Reading an acidic, greasy patch: an antibody Fv against a cyanobacterial AIG2-like domain

How does a binder hold a surface where acidic side chains crowd around a greasy strip, with basic ones scattered among them? The target is the gamma-glutamylcyclotransferase AIG2-like domain-containing protein from Cyanophyceae, perhaps shown here as a single domain. The binder is an antibody Fv, with a heavy chain (VH) and a light chain (VL). Every structure and every verdict on binding below is computed; none has been measured in a laboratory.

Target sequence: MKYIKVFVYGTLKPGEVNYQFYCAEYVVHFFPAVAKGVLYKLPIGYPAMTKGDSNVHGFVLLFKNPLVLSELDKLEDYHPKRSPEKNEYQRQIINTFSSDGKYLGKAWSYLMSQERVELLGSQILPGGLWKP
Starting design: VH: DVQLQESGPSLVKPSQTLSLTCSVTGDSVSRTMWSWIRKFPGNRLEYMGYVRSNGDTYYNPSLKSRISITRDTSKNQYYLDLNSVTTEDTATYYCANGALSYWGQGTLVTVSA VL: DIVLTQSPATLSVTPGNSVSLSCRASQSVSSYLHWYQQKSHESPRLLIKFASTLESGIPSRFSGSGSGTDFTLSINSVETEDFGMYFCQQNSSFRLTFGGGTKLEIK

A model of the two together, with the target as the first chain:
């Protein structure tokens, strides 16, 4: 059976507030991972990853049930047929890596555009690790 | 802290180009997004557009191809050019950062023959 | 365009009383709604960001609430320096828009 893989770097990480509400009942497995991007703290306190070449630290979550993506899409304000600039986050496939750089495959993730993080006045997190 | 100051002419003739400068201190024009806003008589605010950290621009479609926003990173300034002005472009013009948390003092530009 | 409708257009109040100003968006802006004060001959001043977060240096008598389409700015015990124009502004869209404003004036 093929798993749905989601890279999370913020409130959906194991031990964070939204993991219990959206992920814990449905997650089959998870493991630490790194994605290439740039991590920001939004002024409202949530994190956002943009495209880029820095390391962003998080987890890959594995799910069997595809309806989890529908619920995560609602949380992240992603609508696949809506114009991308109207979405808060954009769901897309990214590459994931271990901490020592081994390729771990592709996963879904929710990214914000660089233009939007600038529009919101967001602050870069240069270490690529979000802590609430 | 971050300060912005508009400069330029206070009177422009119809059909000419309105050109304004925003001088930024306490931050870099290359670091983030910088905006132009105007306020018409009657207290209506209009967002005009921005220039991003990478130099890309966004212009309000209501201004179409009349607007240009540019910057000079060596002077830490960014600029507004509004072409082919009419009396309806009479307004107070403000520069501001992208989040609109820091504003210049504003400059009244009157378009009159 | 996302239209922001502010009401009332004018609000007369005696200092010491509390008021609420309304901003209604034509479509959801989530929490990307901000409140500004503008006094005569001054620049707009950010009061509340992201619906409910008080900007640094703004008195605690100002507060904001709401999400989606309906937003409220509240001023508890209005002071004489609070009179002026109040605007809401959204940056949910890259085409930023402002409300038409509410004038707060002495009764």
């Amino acid at each position: 059976m093929k798993y749905i893989k989601v890279f999370v770097y913020g409130t959906l990480k194991p031990g964070e507030v939204n993991y219990q509400f959206y992920c814990a009942e449905y997650v089959v497995h998870f493991f630490p991972a790194v994605a290439k991007g740039v991590l920001y703290k939004l002024p409202i306190g949530y994190p956002a990853m943009t495209k880029g070449d820095s390391n962003v630290h998080g987890f890959v979550l594995l799910f069997k049930n595809p309806l989890v993506l529908s619920e995560l899409d609602k949380l992240e304000d992603y609508h696949p047929k809506r114009s991308p600039e109207k979405n808060e986050y954009q769901r897309q496939i990214i590459n994931t890596f271990s901490s020592d750089g081994k390729y771990l495959g592709k996963a879904w993730s929710y990214l914000m555009s660089q233009e939007r993080v600038e529009l919101l006045g967001s602050q870069i997190l240069p270490g690529g690790l979000w802590k609430p | 802290d971050v300060q912005l100051q508009e400069s330029g002419p206070s009177l422009v003739k119809p059909s000419q180009t309105l050109s304004l400068t925003c001088s930024v201190t306490g931050d870099s024009v290359s670091r983030t997004m910088w905006s132009w806003i105007r306020k018409f008589p009657g207290n209506r605010l209009e967002y005009m557009g921005y220039v991003r950290s990478n130099g890309d621009t966004y212009y309000n479609p209501s201004l179409k191809s009349r607007i240009s926003i540019t910057r000079d990173t060596s002077k830490n300034q960014y600029y507004l050019d509004l072409n082919s002005v009419t009396t309806e472009d009479t307004a107070t013009y403000y520069c501001a950062n992208g989040a609109l948390s820091y504003w210049g003092q504003g400059t009244l530009v009157t378009v009159s023959a | 365009d996302i239209v922001l409708t502010q009401s009332p257009a004018t609000l007369s109040v005696t200092p010491g009383n509390s008021v609420s100003l309304s901003c209604r968006a034509s479509q959801s802006v989530s929490s990307y709604l901000h409140w500004y004060q503008q006094k005569s001959h001054e620049s707009p001043r950010l009061l509340i960001k992201f619906a409910s977060t008080l900007e640094s240096g703004i008195p605690s008598r100002f507060s904001g609430s709401g999400s989606g389409t309906d937003f409220t700015l509240s001023i508890n015990s209005v002071e004489t320096e609070d009179f002026g124009m109040y605007f809401c502004q959204q940056n949910s869209s890259f085409r930023l828009t402002f409300g038409g404003g509410t004038k707060l004036e002495i009764k």

Residues are numbered sequentially along each chain. On the target, E85, E88, E115, E118 and D77 supply negative charge, R82, K86 and R116 supply positive charge, and P43, I44, L119 and L120 supply the greasy surface. In the starting model, VH M33 packs on E118 and L119, Y50 packs on and hydrogen-bonds to E115, R52 forms a salt bridge with E118, and S53 hydrogen-bonds to E118. From VL, Y32 meets E88 and L120, F50 covers P43, I44 and L120, and N91, F94 and L96 gather around L119. The starting design is the first working design. Each trial asks what a change does to the current one.

Q: Trial 1 combines two VH mutations, R52Y in CDR-H2 and A99M in CDR-H3. What happens to predicted binding?

A: R52Y + A99M ranks far worse, so the working design stays as it is. Before the change, R52 packs on target Q114 and E115 and pairs with E118, while A99 only sits near L119, L120 and G121. Afterwards the calculation settles on no reliable placement for either new side chain. Losing a positive charge beside acids may contribute, but the pair cannot be separated.

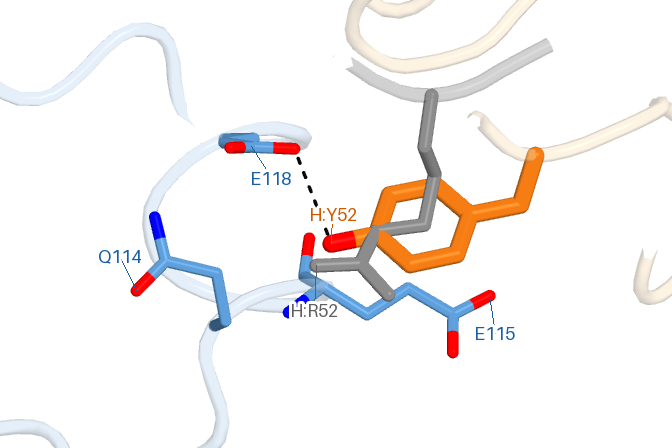
VH R52Y, old side chain gray and new one orange, with target Q114, E115 and E118 in blue. The close-ups each come from a single predicted structure, whose polar contacts are dashed; a bond that most other predictions lack is treated as absent in the text.

Q: Trial 2 joins VH S53T in CDR-H2 with VL S92R in CDR-L3. How does the pair fare?

A: S53T + S92R is strongly favored by the calculation and becomes the working design. T53 keeps both hydrogen bonds to target E118 and adds packing on it. S92 offers only a backbone hydrogen bond to R116; R92 keeps that, forms a salt bridge with D77, bonds to the backbone of K86 and packs on E88. It also lies near the like charges of R82 and R116. The new pairing with D77 probably helps, though the trial does not divide the credit.

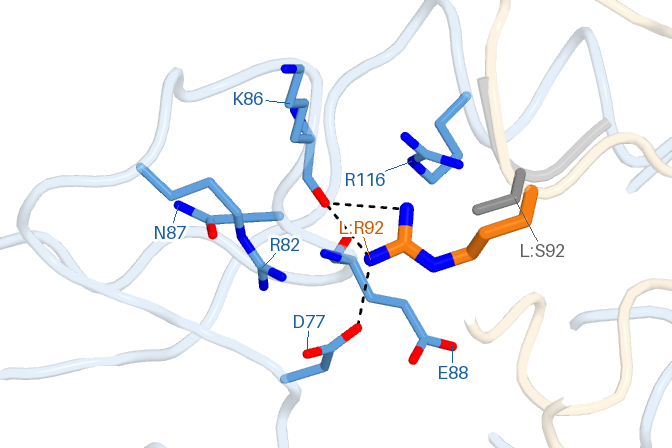
VL S92R with target D77, R82, K86, N87, E88 and R116.

Q: Trial 3 puts a proline in CDR-H2 through VH Y50P. Does the interface tolerate it?

A: With Y50P the design is expected to be a far weaker binder, and the mutation is dropped. Y50 hydrogen-bonds to target E115 and packs on E115 and L119; P50 has no steady contact, and the whole modelled pose shifts. VH D27, R31 and T32 pick up hydrogen bonds around S122, Q123 and I124, while VL Y32 loses E88. Proline has neither the ring nor the hydroxyl of tyrosine, which likely explains much of the loss.

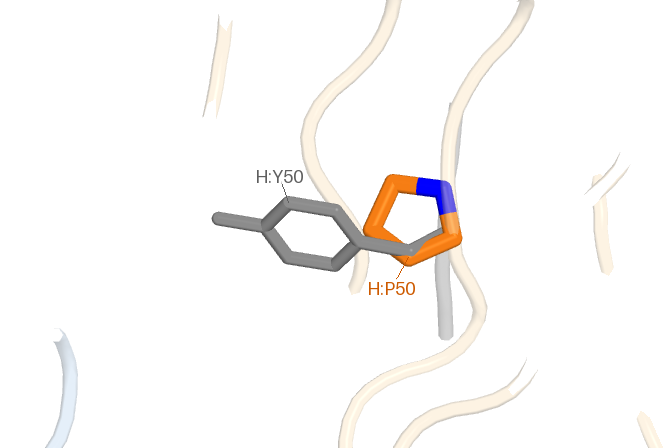
VH Y50P, with the old binder laid onto the new pose and no target residue close enough to be drawn.

Q: Trial 4 enlarges a small side chain in CDR-H3 with VH A99V. What is the effect?

A: A99V ranks better and joins the working design. The direct contacts say little about why: alanine and valine alike sit at the edge of target L119, L120 and G121 without firm packing. The one recorded gain is elsewhere, where VL Y32 now also packs on I44. A little more greasy bulk near leucines may help, but that is a tentative reading.

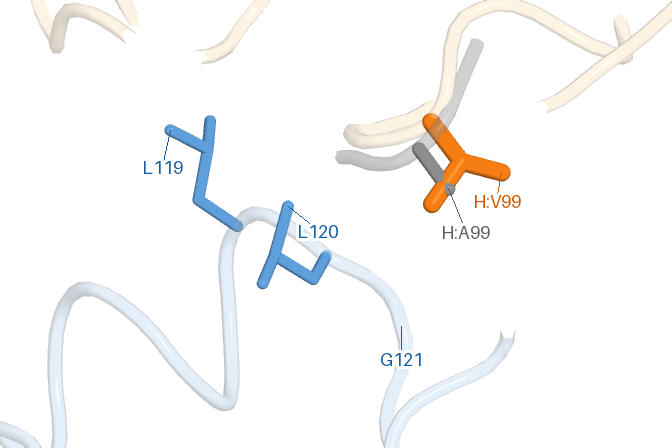
VH A99V with target L119, L120 and G121.

Q: Trial 5 swaps one greasy residue for another in CDR-L2, VL F50L. Is leucine an adequate stand-in?

A: F50L is predicted to impair binding, and F50 is kept. The phenylalanine packs on target P43, I44 and L120; the leucine holds P43 and I44 but lets go of L120. Farther off, VH R52 loses its salt bridge with E115 and VL Y32 its packing on E88. The smaller, non-aromatic side chain probably covers too little of this surface.

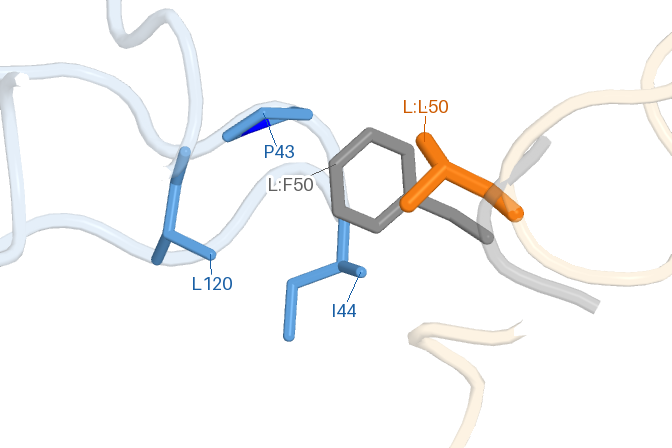
VL F50L with target P43, I44 and L120.

Q: Trial 6 makes two neighboring changes in CDR-L3, VL R92E + S93T. What does the calculation say?

A: R92E + S93T is heavily disfavored, and the working design is unchanged. E92 keeps the backbone hydrogen bond to target R116 but loses the salt bridge with D77, the bond to the backbone of K86 and the packing on E88. Residue 93 stays at the margin of L119 either way. The likeliest problem is that a negative charge now faces the negative D77, though the two mutations are tested only together.

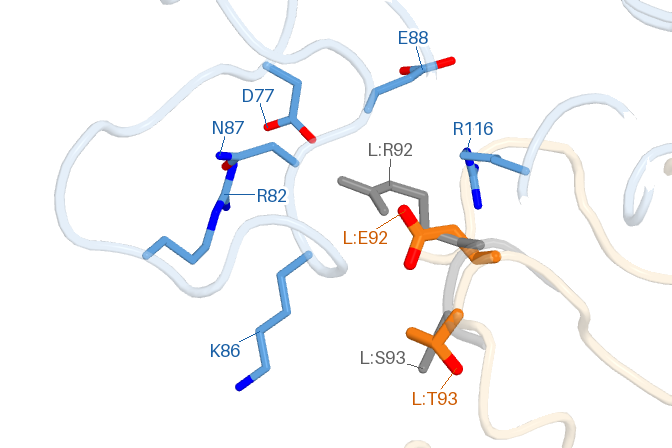
VL R92E + S93T with target D77, R82, K86, N87, E88 and R116.

Q: Trial 7 places an acid in the middle of CDR-L3 with VL N91E. Better or worse?

A: N91E ranks worse, so N91 remains. Asparagine packs on target L119; glutamate packs on L120 instead. One leucine contact replaces another, so the count of neighbors explains nothing. A full negative charge against a greasy side chain is a plausible cost.

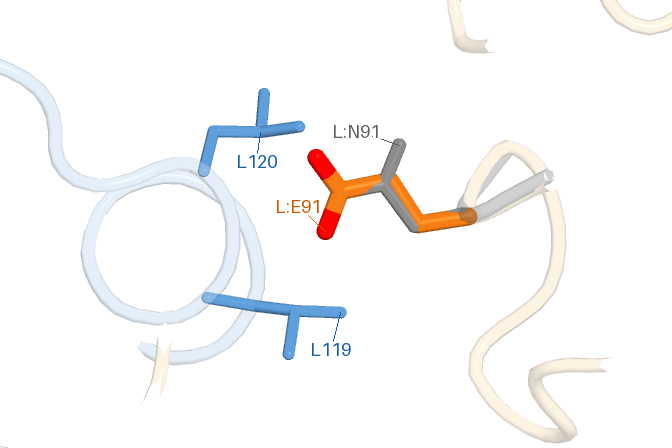
VL N91E with target L119 and L120.

Q: Trial 8 exchanges an aromatic residue for a basic one in CDR-H2, VH Y58R. How does it score against the working design?

A: Y58R is predicted to improve binding and is carried forward. Y58 merely comes near target E115, whereas R58 forms salt bridges with both E85 and E115. A positive side chain between two acids is a natural match, and that is probably the source of the gain.

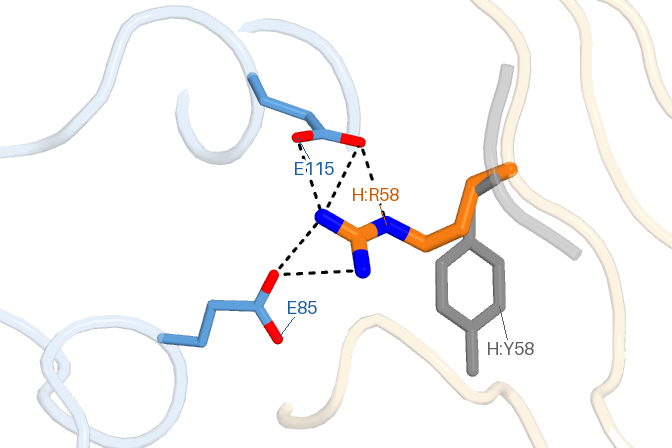
VH Y58R with target E85 and E115.

Q: Trial 9 changes two VL residues, Y32K in CDR-L1 and N91W in CDR-L3. Does the pair hold the interface?

A: Y32K + N91W is expected to be a much weaker binder, and neither mutation is kept. Y32 starts out packed on target I44, E88 and L120, with a hydrogen bond to E88, and N91 rests on L119. After the change the model gives no trustworthy position for K32 or W91. Lysine lacks the aromatic ring that covers I44 and L120, which may matter, but the blame cannot be assigned to one mutation.

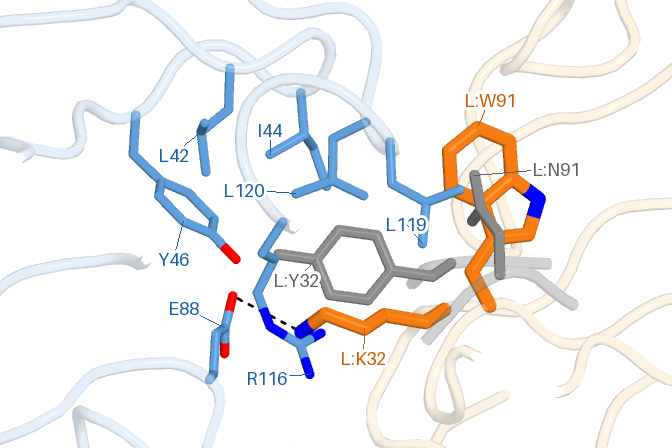
VL Y32K + N91W with target L42, I44, Y46, E88, R116, L119 and L120.

Q: Trial 10 turns two greasy CDR-L3 residues polar, VL F94S + L96R. What follows?

A: F94S + L96R ranks far worse and is set aside. F94 packs on target E115, R116 and L119, while S94 only skirts L119. R96 actually keeps the packing on L119 and adds a hydrogen bond to its backbone. VH R52 loses packing on E118. The missing aromatic ring is the more visible loss, so it is the likelier cause, though not an isolated one.

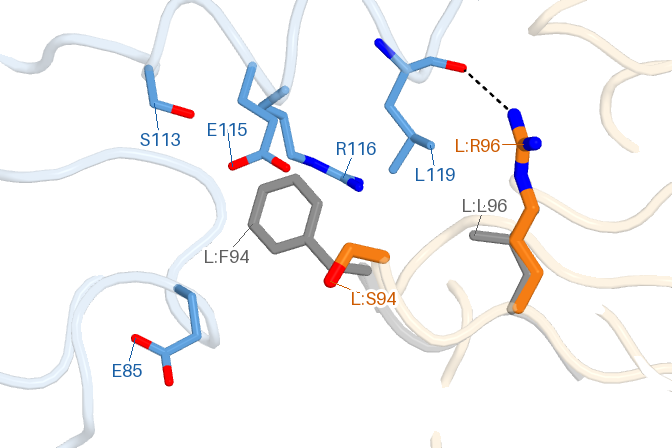
VL F94S + L96R with target E85, S113, E115, R116 and L119.

Q: Trial 11 returns to CDR-H2 with a single mutation, VH R52N. Can a short polar residue serve here?

A: The calculation strongly disfavors R52N, and R52 stays. In the working design, R52 packs on and forms salt bridges with target E115 and E118. N52 only comes near E118, and VL F94 loses its packing on E115, R116 and L119 as well. Asparagine is shorter and uncharged, so it probably cannot replace the pairing with two acids.

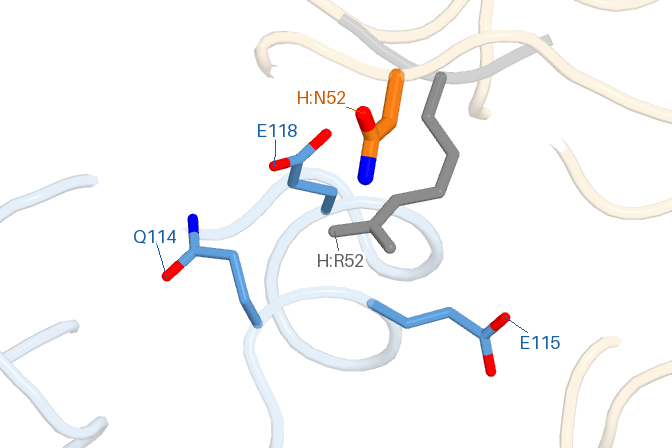
VH R52N with target Q114, E115 and E118.

Q: Trial 12 tests VH R52Y alongside VL S93A in CDR-L3. Where does the pair land?

A: R52Y + S93A ranks worse, and the working design stands. Y52 still packs on target E115 and E118 but has no salt bridge to either. VH Y50 loses its contacts with E115, while VL N91 gains a hydrogen bond to the backbone of L119. Residue 93 remains marginal. Packing without charge seems not to be enough, with the caution that two mutations are involved.

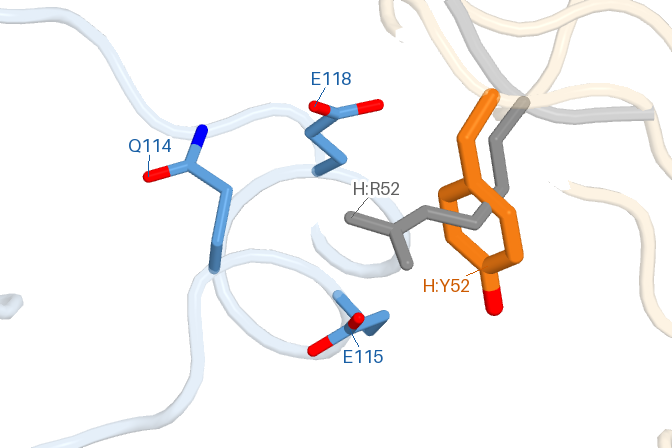
VH R52Y with target Q114, E115 and E118.

Q: Trial 13 installs a larger aromatic residue in CDR-L3, VL F94W. Does the extra size matter?

A: F94W is predicted to impair binding, so F94 is retained. W94 gains a hydrogen bond to target E85 but gives up the packing on E115, R116 and L119. VL F50 also loses L120, despite small gains from VH R58 and VL N91. Tryptophan is probably too bulky to settle where phenylalanine does.

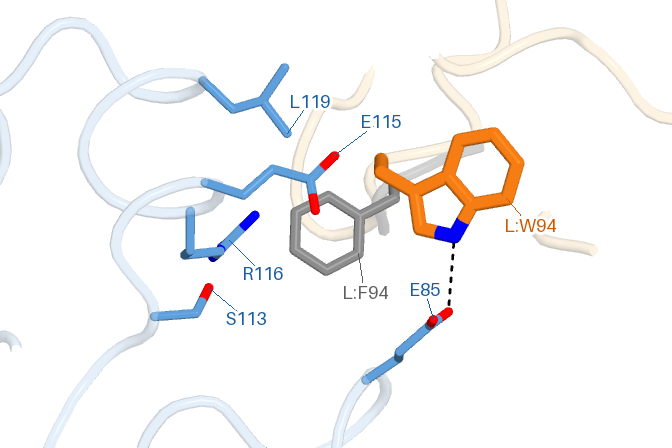
VL F94W with target E85, S113, E115, R116 and L119.

Q: Trial 14 revisits CDR-L3 with VL R92Y. Can a neutral aromatic residue do the work of arginine?

A: R92Y ranks worse and is not adopted. Y92 hydrogen-bonds to target D77, packs on E88 and keeps the backbone bond to R116. It lacks the salt bridge with D77 and the bond to the backbone of K86. It also escapes the like charges of R82 and R116, yet that relief does not make up the difference; the lost charge pairing is the probable reason.

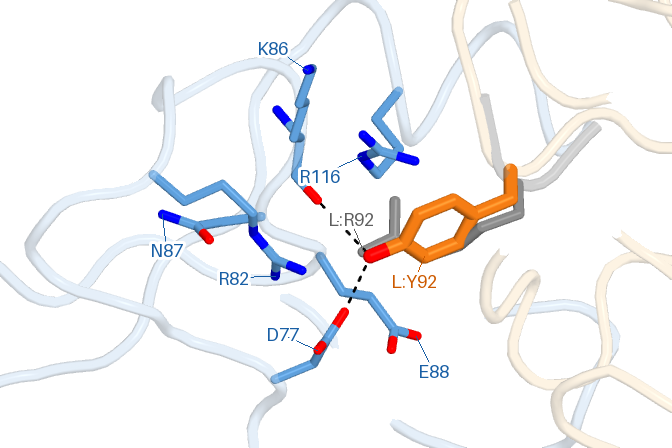
VL R92Y with target D77, R82, K86, N87, E88 and R116.

Q: Trial 15 keeps the positive charge in CDR-H2 but changes its carrier, VH R52K. Is charge alone sufficient?

A: R52K is expected to be a far weaker binder, and R52 remains. K52 only hovers near target Q114, E115 and E118, with no firm salt bridge. VL F94 loses R116 and L119, and VL F50 loses L120. Arginine's broader charged group can make more hydrogen bonds than lysine's single amine, which may be what two neighboring acids require.

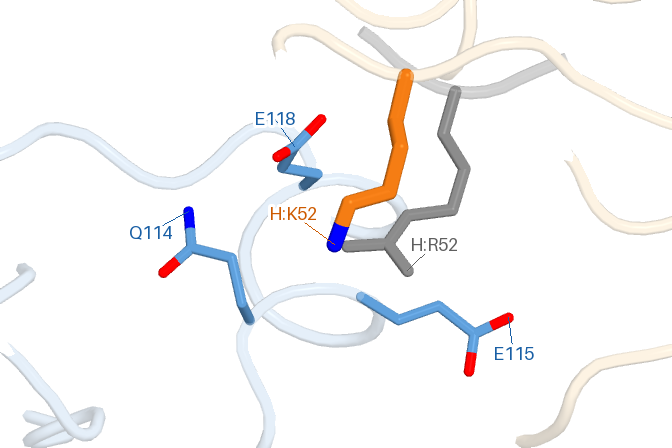
VH R52K with target Q114, E115 and E118.

Q: Trial 16 adds a hydroxyl to an aromatic ring in CDR-L3, VL F94Y. Does it change the ranking?

A: F94Y ranks about level with the working design, which therefore stays. Y94 keeps the packing on target E115, R116 and L119, extends it to E85, and adds hydrogen bonds to S113 and the backbone of R116. These extra contacts bring no predicted gain, and the contacts themselves do not show why.

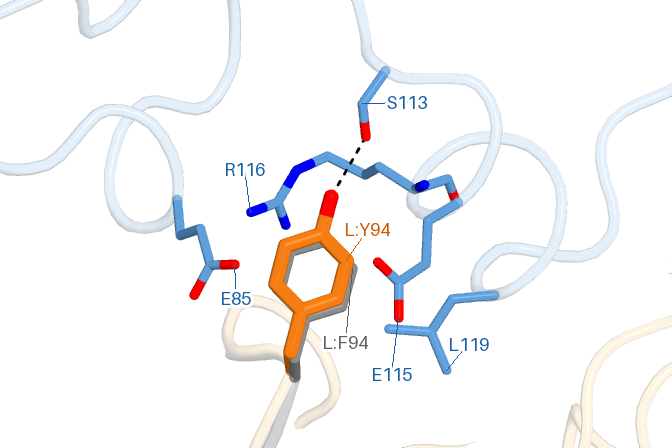
VL F94Y with target E85, S113, E115, R116 and L119.

The best design overall is the working design reached with Y58R. It carries VH S53T, A99V and Y58R with VL S92R, and it ranks far better than the start.

Final design: VH: DVQLQESGPSLVKPSQTLSLTCSVTGDSVSRTMWSWIRKFPGNRLEYMGYVRTNGDTRYNPSLKSRISITRDTSKNQYYLDLNSVTTEDTATYYCANGVLSYWGQGTLVTVSA VL: DIVLTQSPATLSVTPGNSVSLSCRASQSVSSYLHWYQQKSHESPRLLIKFASTLESGIPSRFSGSGSGTDFTLSINSVETEDFGMYFCQQNRSFRLTFGGGTKLEIK

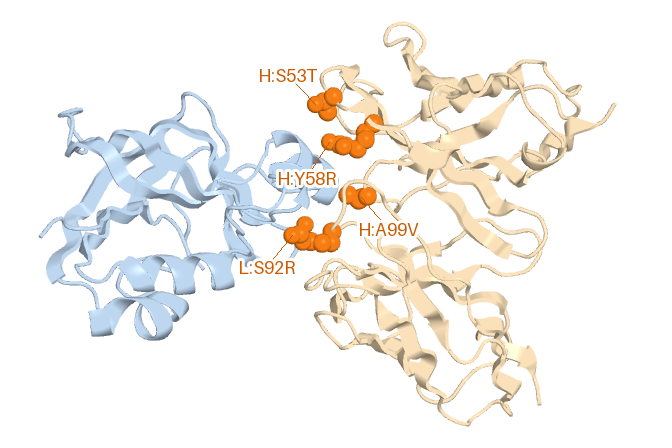
The whole final complex, target pale blue and binder pale orange, with side chains that differ from the start as orange spheres.

What does this target want from a binder? The predictions favor arginine where acids cluster. At VH 52 it faces E115 and E118, and asparagine and lysine both rank far worse; tyrosine also loses ground, though only in pairs. At VH 58 arginine improves on tyrosine by reaching E85 and E115. At VL 92 it meets D77 and outranks tyrosine; glutamate does badly there, in a paired trial.

The greasy strip calls for aromatic side chains of the right size. VL 50 favors phenylalanine over leucine against P43, I44 and L120. VL 94 accepts phenylalanine or tyrosine around L119, but not tryptophan as readily, and serine fares poorly alongside a second mutation. VH Y50 is worth keeping, with proline a clear thing to avoid. VL Y32 also appears useful, though it is tested only in a pair.

Smaller positions carry smaller or less certain lessons. Valine is favored over alanine at VH 99, and asparagine over glutamate at VL 91. Threonine at VH 53 sits well on E118, but its share of the gain is unknown. Overall, the predictions favor matching arginines to the acids, keeping aromatic cover on the leucines, and keeping negative charge away from both D77 and L119.